# Antibody Fv mutations against a DUF6879 domain-containing protein

Target, a DUF6879 domain-containing protein from Streptomyces viridochromogenes: MTLDATSTSVDRDFWYSGPAERYLDAQEKAIKRRGVEIRRLFLVKEPHDVTAGLRDLCERHRRRGIDARIAVRSQMTSSRKVDDFIVFDGELCYETAPDQESNPDGTWLRCEHEHVEDRVNQFNELWAEAREPEAVPSVLTSES

Starting Fv, numbered sequentially along each chain: VH: EVKLHQSGAELVNPGASVKISCKAPGYTFTSPFVEWVKQRPGHGLEWIGEIDLEDGDTNYNEKFKDKATFTADTSSNTAYMQLSSLTSDDSAVYYCAKFEYAYWGQGTTVTVSS VL: DIELTQSPSSMYASLGERVTITCKASQDIGRNLNWFQQKPGKSPKTLIYHAKYLDDGVPSRFSGSGSGQDYSLIISSLEFEDMGIYYCLQYRSEPETFGGGTKLELK

The two are predicted to dock like this:
Amino acid sequence: MTLDATSTSVDRDFWYSGPAERYLDAQEKAIKRRGVEIRRLFLVKEPHDVTAGLRDLCERHRRRGIDARIAVRSQMTSSRKVDDFIVFDGELCYETAPDQESNPDGTWLRCEHEHVEDRVNQFNELWAEAREPEAVPSVLTSES
Amino acid sequence: EVKLHQSGAELVNPGASVKISCKAPGYTFTSPFVEWVKQRPGHGLEWIGEIDLEDGDTNYNEKFKDKATFTADTSSNTAYMQLSSLTSDDSAVYYCAKFEYAYWGQGTTVTVSS
Amino acid sequence: DIELTQSPSSMYASLGERVTITCKASQDIGRNLNWFQQKPGKSPKTLIYHAKYLDDGVPSRFSGSGSGQDYSLIISSLEFEDMGIYYCLQYRSEPETFGGGTKLELK
């Protein structure tokens, strides 16, 4: 069983909240007790957006057994828009609703074969180019 | 600095039970699991199992299922392990650990008199 | 259960020497492997988590590598305080299991 997730938000207020802690606890239980493989991809625009807080967030994921990477969009070969989604087993996808018309709080469930396969391919392409937090250039050689 | 504090050493008779405590500081945003580990003199480390301090959910290594019982007091952030029907094979140092072993207790030595 | 085989079981090394300890898993555990150091009479101390990341306060002469089934702990230049027993642990699948340990002694 696999779970592949993108996160375009690195909001510290959420990720360090009680609800987020319970969310990660549930994922850790799934890993340890059912053998689920979980990958999380954080998306930021520029290398300077890889803050100490984001590195700490990745560390917290990895200690729980979640494989976490950072995609710096300015350094990626694809310019394709990336929204928040979670793919389960390559068969089912939860996505954040793109507008407010029918589900303002909502997650849209997608199970169309072509759509889910597209998200799987998109995730795998991003994952292959994504970096460990420690590998992202930060300070010594670049400014601005 | 984060430390787990375990209860003191125990000298007990065969057939008795012992209850070891493990108190964690009240940190937010850490995994709620406490791991229990056995180390006999001259032997390696064995995972006994774990308990979720928030909901009391437990998971045991099958080898220890009839030996160890985990409980927790969520309000004091304390985990407990009871070892029952003690034999000389249970003489060991017992550790607790938290956050996938980022934090270890100091160990509790249990000695079962011969 | 997943078995972890550490090699060597014991070794002697000189100060300043590069030391490599290996851990082999009986099946794919991804990167869900930690390394610990234990000195006589002390609790184990985490050195490396998630196969390669240094725990807080661990000297930079320590490093970890590997994924899948084959993992290494490396000490780039051995210091006196590095003597002790080193263990690997997998946490990919329950029951969690430890390697048999590698005793590192001064030559």
């Amino acid at each position: 069983m696999t779970l592949d997730a993108t996160s375009t938000s690195v909001d510290r207020d959420f990720w360090y909240s009680g609800p987020a802690e319970r969310y990660l606890d549930a994922q850790e239980k799934a890993i340890k007790r059912r053998g689920v493989e979980i990958r999380r991809l954080f998306l930021v625009k520029e290398p300077h957006d890889v803050t100490a807080g984001l590195r700490d967030l990745c560390e917290r994921h990895r200690r729980r057994g979640i494989d976490a990477r950072i995609a710096v969009r300015s350094q990626m070969t694809s310019s394709r828009k990336v929204d928040d989604f979670i793919v389960f087993d390559g068969e089912l996808c939860y996505e954040t609703a793109p507008d407010q018309e029918s589900n303002p709080d909502g997650t849209w469930l997608r199970c169309e074969h072509e759509h889910v396969e597209d998200r799987v391919n998109q995730f795998n392409e991003l994952w292959a180019e994504a970096r460990e937090p420690e590998a992202v250039p930060s300070v010594l050689t670049s400014e601005s | 600095e984060v430390k787990l504090h375990q209860s003191g050493a125990e000298l007990v008779n065969p057939g008795a039970s012992v209850k070891i405590s493990c108190k964690a500081p009240g940190y937010t945003f850490t995994s709620p699991f406490v791991e229990w580990v056995k180390q006999r003199p001259g032997h390696g480390l064995e995972w006994i199992g774990e308990i979720d301090l928030e909901d009391g959910d437990t998971n045991y290594n099958e080898k220890f299922k009839d030996k160890a019982t985990f409980t927790a007091d969520t309000s004091s952030n304390t985990a407990y392990m009871q070892l029952s029907s003690l034999t000389s094979d249970d003489s060991a140092v017992y550790y607790c650990a938290k956050f996938e072993y980022a934090y270890w207790g100091q160990g509790t030595t249990v000695t079962v008199s011969s | 259960d997943i078995e972890l085989t550490q090699s060597p079981s014991s070794m002697y090394a000189s100060l300043g020497e590069r030391v490599t300890i290996t851990c082999k898993a009986s099946q794919d555990i991804g990167r869900n492997l930690n390394w610990f150091q234990q000195k006589p009479g002390k609790s184990p101390k985490t050195l490396i988590y998630h196969a390669k990341y240094l725990d807080d306060g661990v000297p930079s002469r320590f490093s970890g590598s590997g994924s899948g089934q084959d993992y290494s702990l490396i000490i780039s230049s051995l210091e006196f305080e590095d003597m002790g027993i080193y263990y690997c642990l997998q946490y990919r699948s329950e029951p969690e299991t430890f390697g048999g340990g590698t005793k590192l002694e001064l030559k």

All structures and binding effects were computed, not measured.

## CDR-L2, CDR-L3 and the heavy-chain acids

Trial 1 put tryptophan in place of L:Asp56, which lay near the like-charged target Glu59, and histidine in place of L:Arg92, which bonded to the Gly35 backbone and paired with Glu37. (H: and L: mark heavy and light chains; unprefixed residues are the target's.) The result was a large predicted loss. No reliable pose emerged, but the shorter, mostly neutral histidine may have failed to replace arginine's salt bridge.

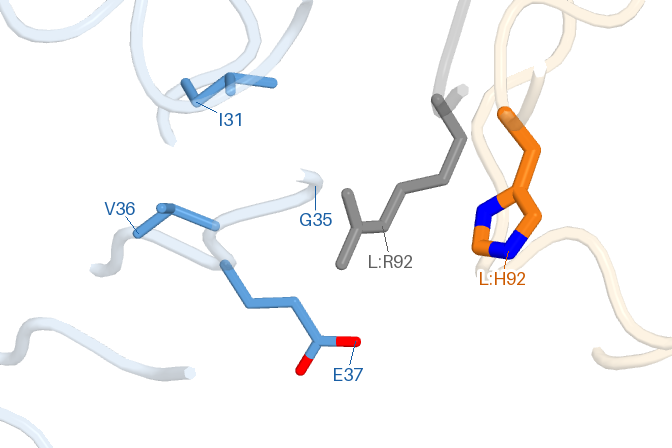
Histidine (orange) in place of L:Arg92 (gray), with target Ile31, Gly35, Val36 and Glu37 (blue). These views use one predicted model apiece and draw its polar contacts as dashes; the discussion ignores those that don't recur across predictions.

Trial 2 introduced glutamine in place of H:Glu50, a salt-bridge partner of Lys32 and Arg33, and histidine in place of L:Tyr53, which hydrogen-bonded to Arg62 and Glu132. Predicted affinity decreased. The pose was again uncertain; lost charge pairing or a shorter aromatic reach could have been responsible.

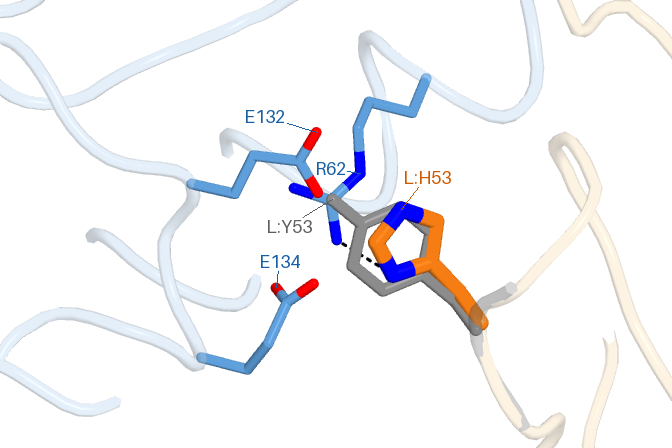
Histidine in place of L:Tyr53, with Arg62, Glu132 and Glu134.

Trial 3 placed tyrosine at H:Asp52, which paired with Lys29, and asparagine at H:Glu100, which paired with Lys32 and touched Arg63 but sat near Glu28. This was a better predicted binder and became the current lead. H:Tyr52 lay against Lys29 and bonded to the Asp25 backbone, while H:Asn100 still touched Arg63. Added packing and relief of repulsion from Glu28 may have outweighed the lost salt bridges.

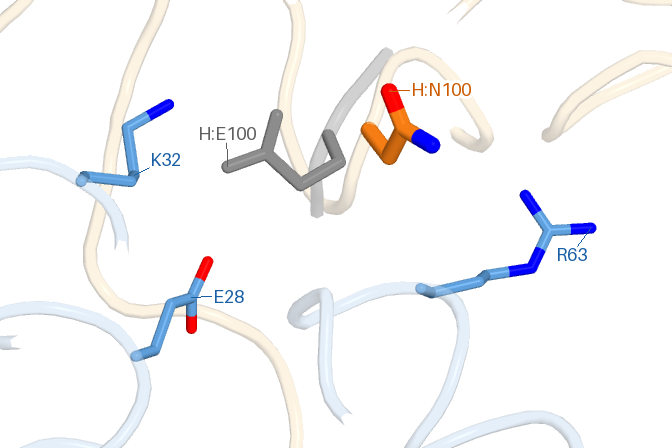
Asparagine in place of H:Glu100, with Glu28, Lys32 and Arg63.

## CDR-H1, CDR-H3 and the target helices

Trial 4 used asparagine in place of H:Thr28 and histidine in place of H:Thr30, both of which grazed Glu21 and Arg60, plus asparagine in place of L:Lys52, the partner of Glu132. A predicted loss followed. H:His30 bonded to Arg60, but neither asparagine held a steady contact, and H:Phe29 stopped packing against Tyr16 and Glu21. These losses probably mattered, although L:Arg31 took over the pairing with Glu132.

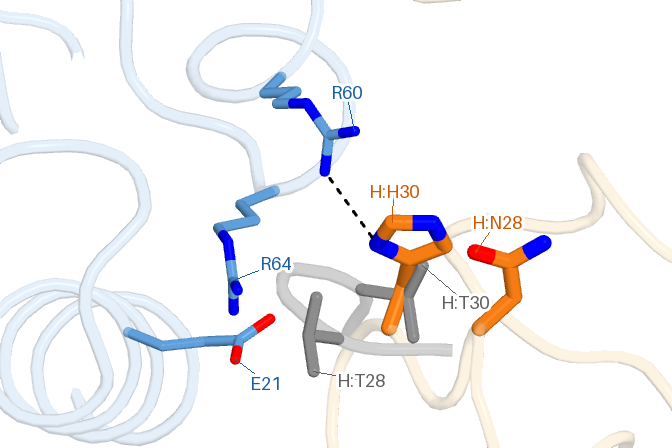
Histidine in place of H:Thr30 and asparagine in place of H:Thr28, with Glu21, Arg60 and Arg64.

Trial 5 tested arginine in place of H:Ser31, which hydrogen-bonded to Glu28, and aspartate in place of H:Phe99, which rested against Arg60 and Arg63. The design was a poorer predicted binder. H:Arg31 met the like-charged Arg64, H:Asp99 only brushed Arg63, and H:Phe29 lost its backbone hydrogen bonds. Repulsion and the removal of a ring from the arginines were both plausible causes.

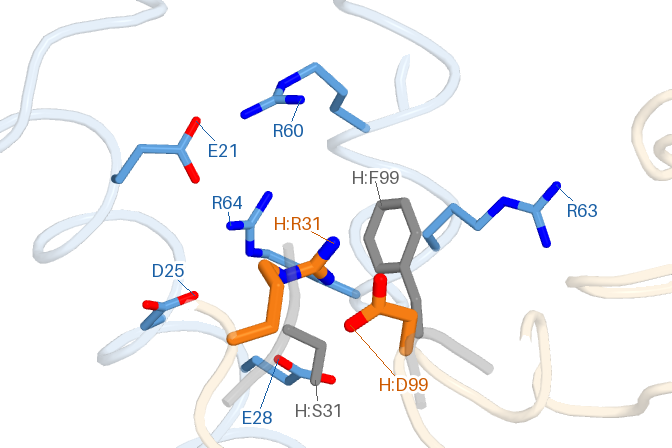
Arginine in place of H:Ser31 and aspartate in place of H:Phe99, with Glu21, Asp25, Glu28, Arg60, Arg63 and Arg64.

Trial 6 combined aspartate in place of H:Asn100, which touched Arg63, with glutamate in place of L:Asp56, near Glu59. Predicted affinity decreased sharply. H:Asp100 kept its contact, L:Glu56 skimmed Arg63, and H:Ala102 left that arginine. Restoring negative charge at H:100 may have hurt, but the contacts did not explain so large a drop.

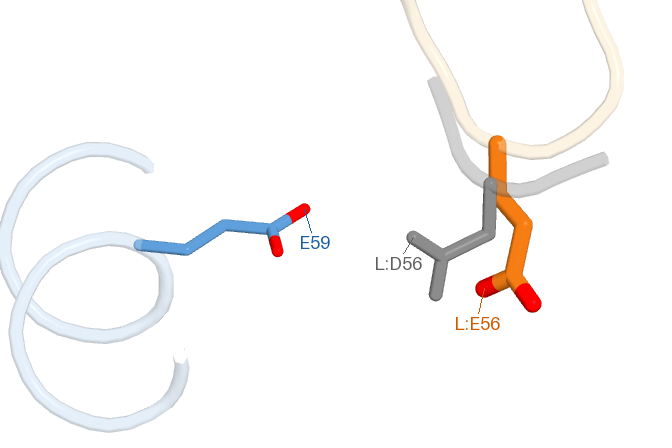
Glutamate in place of L:Asp56, with Glu59.

Trial 7 put leucine in place of H:Phe29, which packed against Tyr16, Ser17 and Glu21, and proline in place of H:Asn59, at the edge of Arg33. Predicted affinity was essentially unchanged, and the current lead stayed. H:Leu29 kept only a backbone bond to Arg60, while H:Pro59 settled against Arg33. Either the effects offset each other or neither mattered much.

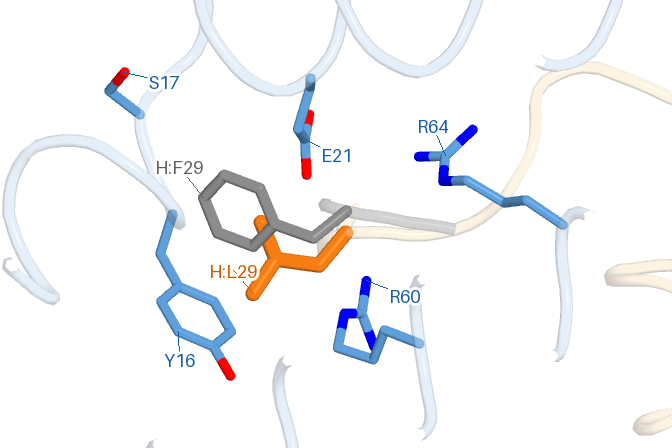
Leucine in place of H:Phe29, with Tyr16, Ser17, Glu21, Arg60 and Arg64.

Trial 8 introduced aspartate in place of H:Thr30, loosely touching Glu21, Asp25, Arg60 and Arg64, and asparagine in place of H:Glu54, which pressed against the like-charged Asp25. The pair gave a predicted gain and was carried forward. H:Asp30 remained peripheral, whereas H:Asn54 hydrogen-bonded to Asp25 and H:Tyr52 now packed there too. Turning repulsion into a hydrogen bond was the likeliest reason, though neither mutation was tested alone.

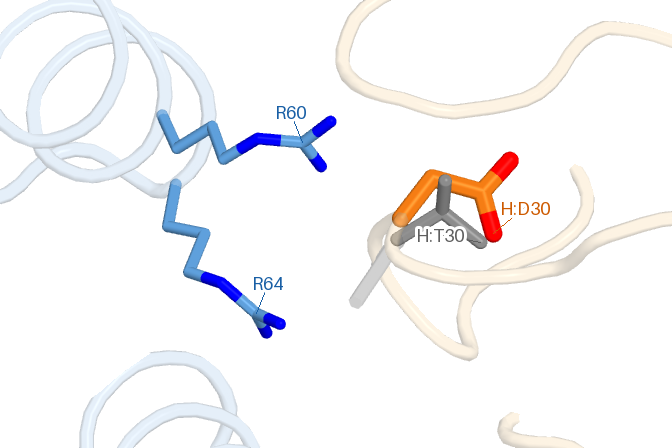
Aspartate in place of H:Thr30, with Arg60 and Arg64.

## Contacts along the Asp25–Arg33 helix

Trial 9 placed serine at L:Glu94 and tryptophan at L:Glu96, the CDR-L3 acids that paired with Arg33 and Lys32, respectively. There was no clear predicted change, and neither mutation was kept. L:Ser94 had no lasting contact, while L:Trp96 lay against Lys32. These salt bridges may have been dispensable because heavy-chain acids served the same target residues.

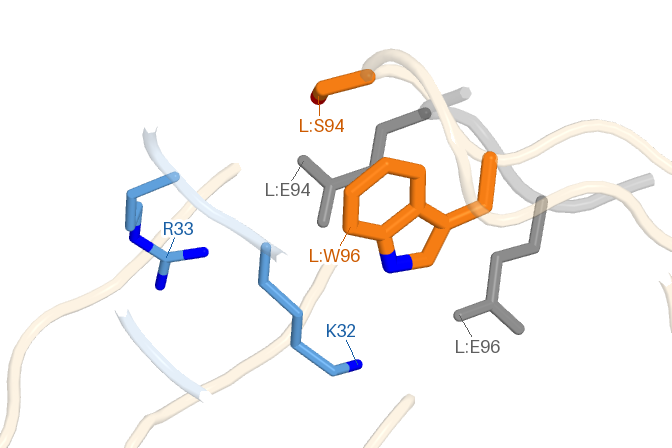
Tryptophan in place of L:Glu96 and serine in place of L:Glu94, with Lys32 and Arg33.

Trial 10 restored aspartate in place of H:Tyr52, which contacted Asp25 and Lys29, and put asparagine in place of L:Asp55, which paired with Arg63. Predicted affinity held level, leaving the current lead in place. H:Asp52 regained its salt bridge to Lys29, and L:Asn55 hydrogen-bonded to Arg63. This suggested, without isolating it, that H:Asn100 had contributed more than the tyrosine in trial 3.

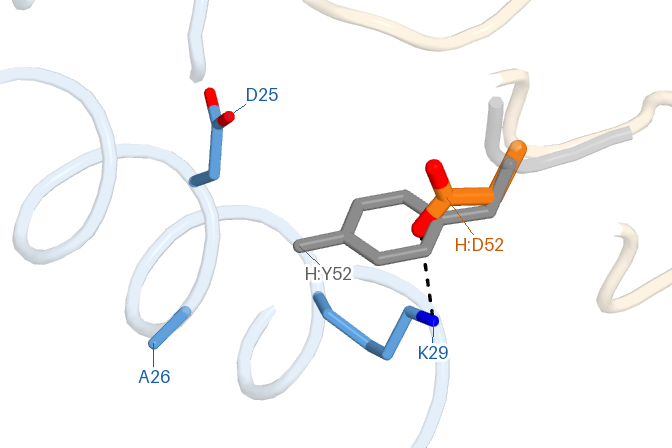
Aspartate in place of H:Tyr52, with Asp25, Ala26 and Lys29.

Trial 11 used asparagine in place of H:Ser31, bonded to Glu28, and tryptophan in place of H:Phe99, against Arg60 and Arg63. The outcome was a predicted loss. Both new residues preserved those contacts, but H:Phe33 left Lys32 and H:Asn54 lost its bond to Asp25. The bulkier side chains may have shifted their neighbors.

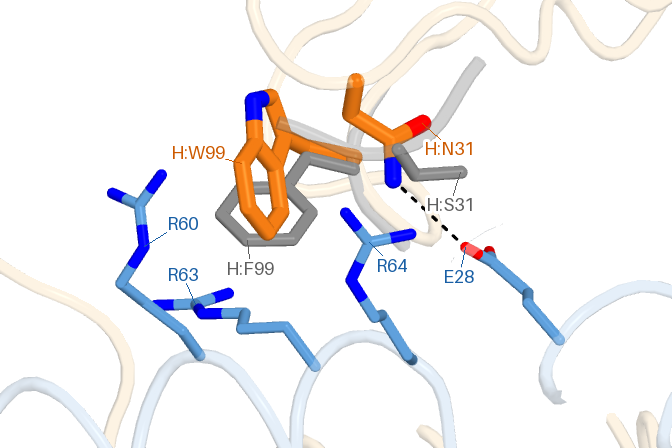
Tryptophan in place of H:Phe99 and asparagine in place of H:Ser31, with Glu28, Arg60, Arg63 and Arg64.

## Around Arg63 and Lys32

Trial 12 put arginine in place of the framework residue L:Tyr49, which lay against Arg62 and Arg63. It added phenylalanine in place of H:Tyr52, beside Asp25 and Lys29, and glutamine in place of L:Glu94, paired with Arg33. Predicted affinity decreased. L:Arg49 paired with Glu59 but left Arg62 and brought positive charge close to Arg63. H:Phe52 packed without a hydrogen bond, and L:Gln94 bonded to Arg33. Since changes at H:52 and L:94 had been tolerated earlier, L:Arg49 was the main suspect.

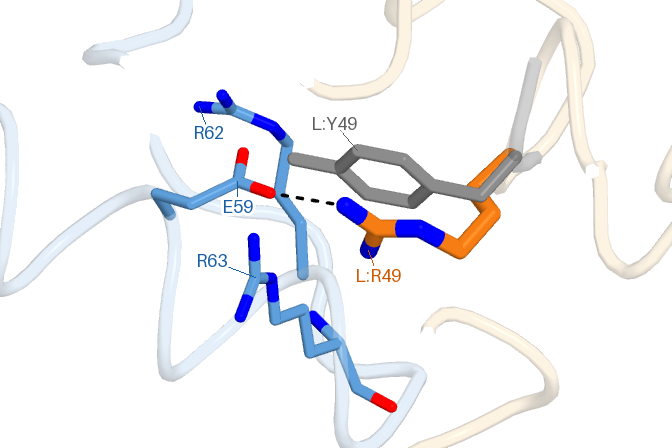
Arginine in place of L:Tyr49, with Glu59, Arg62 and Arg63.

Trial 13 tested glutamine in place of H:Asn100, now only lightly touching Arg63, and asparagine in place of L:Tyr49, against Arg62 and Arg63. This was a poorer predicted binder. Both new side chains touched Arg63, and L:Asn49 bonded to Glu59, but its position again lost contact with Arg62. An aromatic face probably suited these arginines better than a polar link to Glu59.

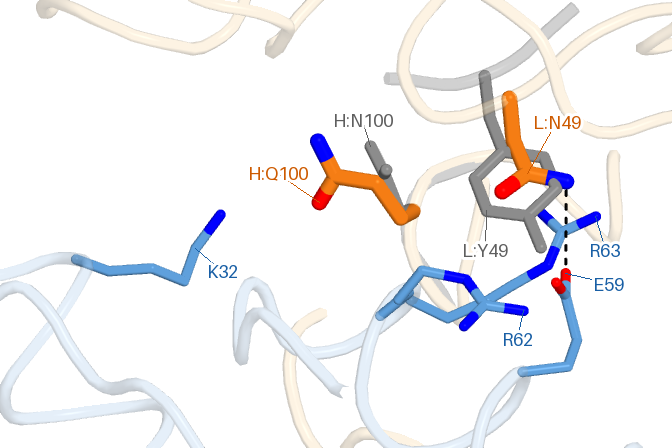
Asparagine in place of L:Tyr49 and glutamine in place of H:Asn100, with Lys32, Glu59, Arg62 and Arg63.

Trial 14 combined aspartate in place of H:Ala102, which touched Arg63, threonine in place of L:Ala51, which had no steady contact, and tryptophan in place of L:Glu96, paired with Lys32. Predicted affinity increased, and all three were kept. L:Trp96 packed against Lys32, and the H:Asn100 backbone bonded to Arg63. Neither H:Asp102 nor L:Thr51 steadily touched the target, and the tryptophan had brought no gain alongside L:Ser94, so the contacts left the cause unresolved.

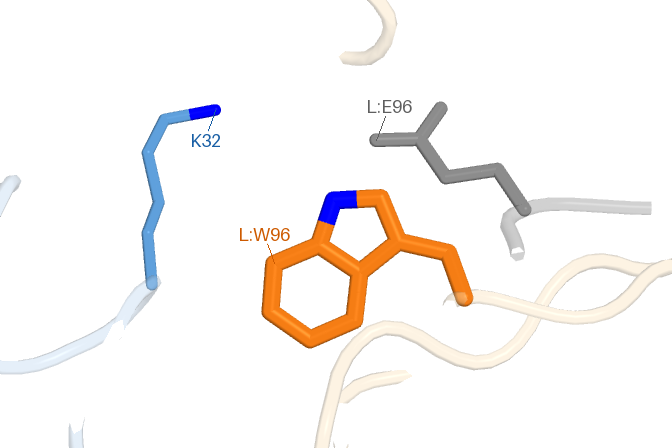
Tryptophan in place of L:Glu96, with Lys32.

## The interface as a whole

The best design came from trial 14 and carried H:Asp30, H:Tyr52, H:Asn54, H:Asn100, H:Asp102, L:Thr51 and L:Trp96. It was a far better predicted binder than the starting Fv, with a confidently modelled interface.

Final sequence: VH: EVKLHQSGAELVNPGASVKISCKAPGYTFDSPFVEWVKQRPGHGLEWIGEIYLNDGDTNYNEKFKDKATFTADTSSNTAYMQLSSLTSDDSAVYYCAKFNYDYWGQGTTVTVSS VL: DIELTQSPSSMYASLGERVTITCKASQDIGRNLNWFQQKPGKSPKTLIYHTKYLDDGVPSRFSGSGSGQDYSLIISSLEFEDMGIYYCLQYRSEPWTFGGGTKLELK

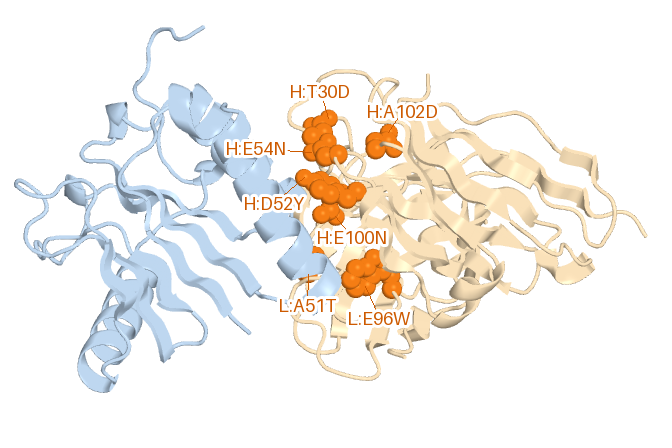
The final complex, with the target pale blue, the binder pale orange and mutated side chains as orange spheres.

The predictions favored matching charge locally, although every trial combined mutations and single-position preferences remained inferences. Lys29, Lys32 and Arg33 were served by the acids H:Glu35, H:Glu50 and H:Asp57 and the rings of H:Phe33 and L:Trp96. The acidic Asp25 and Glu28 suited neutral hydrogen-bonding residues such as H:Asn54 and H:Ser31. Around Arg60, Arg62 and Arg63, the favored arrangement was aromatic L:Tyr49, L:Tyr53 and H:Phe99, a short amide at H:100, and a salt bridge or hydrogen bond from L:55. At the margins, L:Lys52 and L:Arg92 complemented Glu132 and the Gly35–Glu37 segment.

The predictions argued against acids at H:54 or H:100, arginine beside Arg63 or Arg64, and extra bulk at H:31 and H:99 together. They also favored leaving L:Asp56 alone: despite lying near Glu59, it paired with Arg63 in the final model, and both trials that replaced it gave large predicted losses.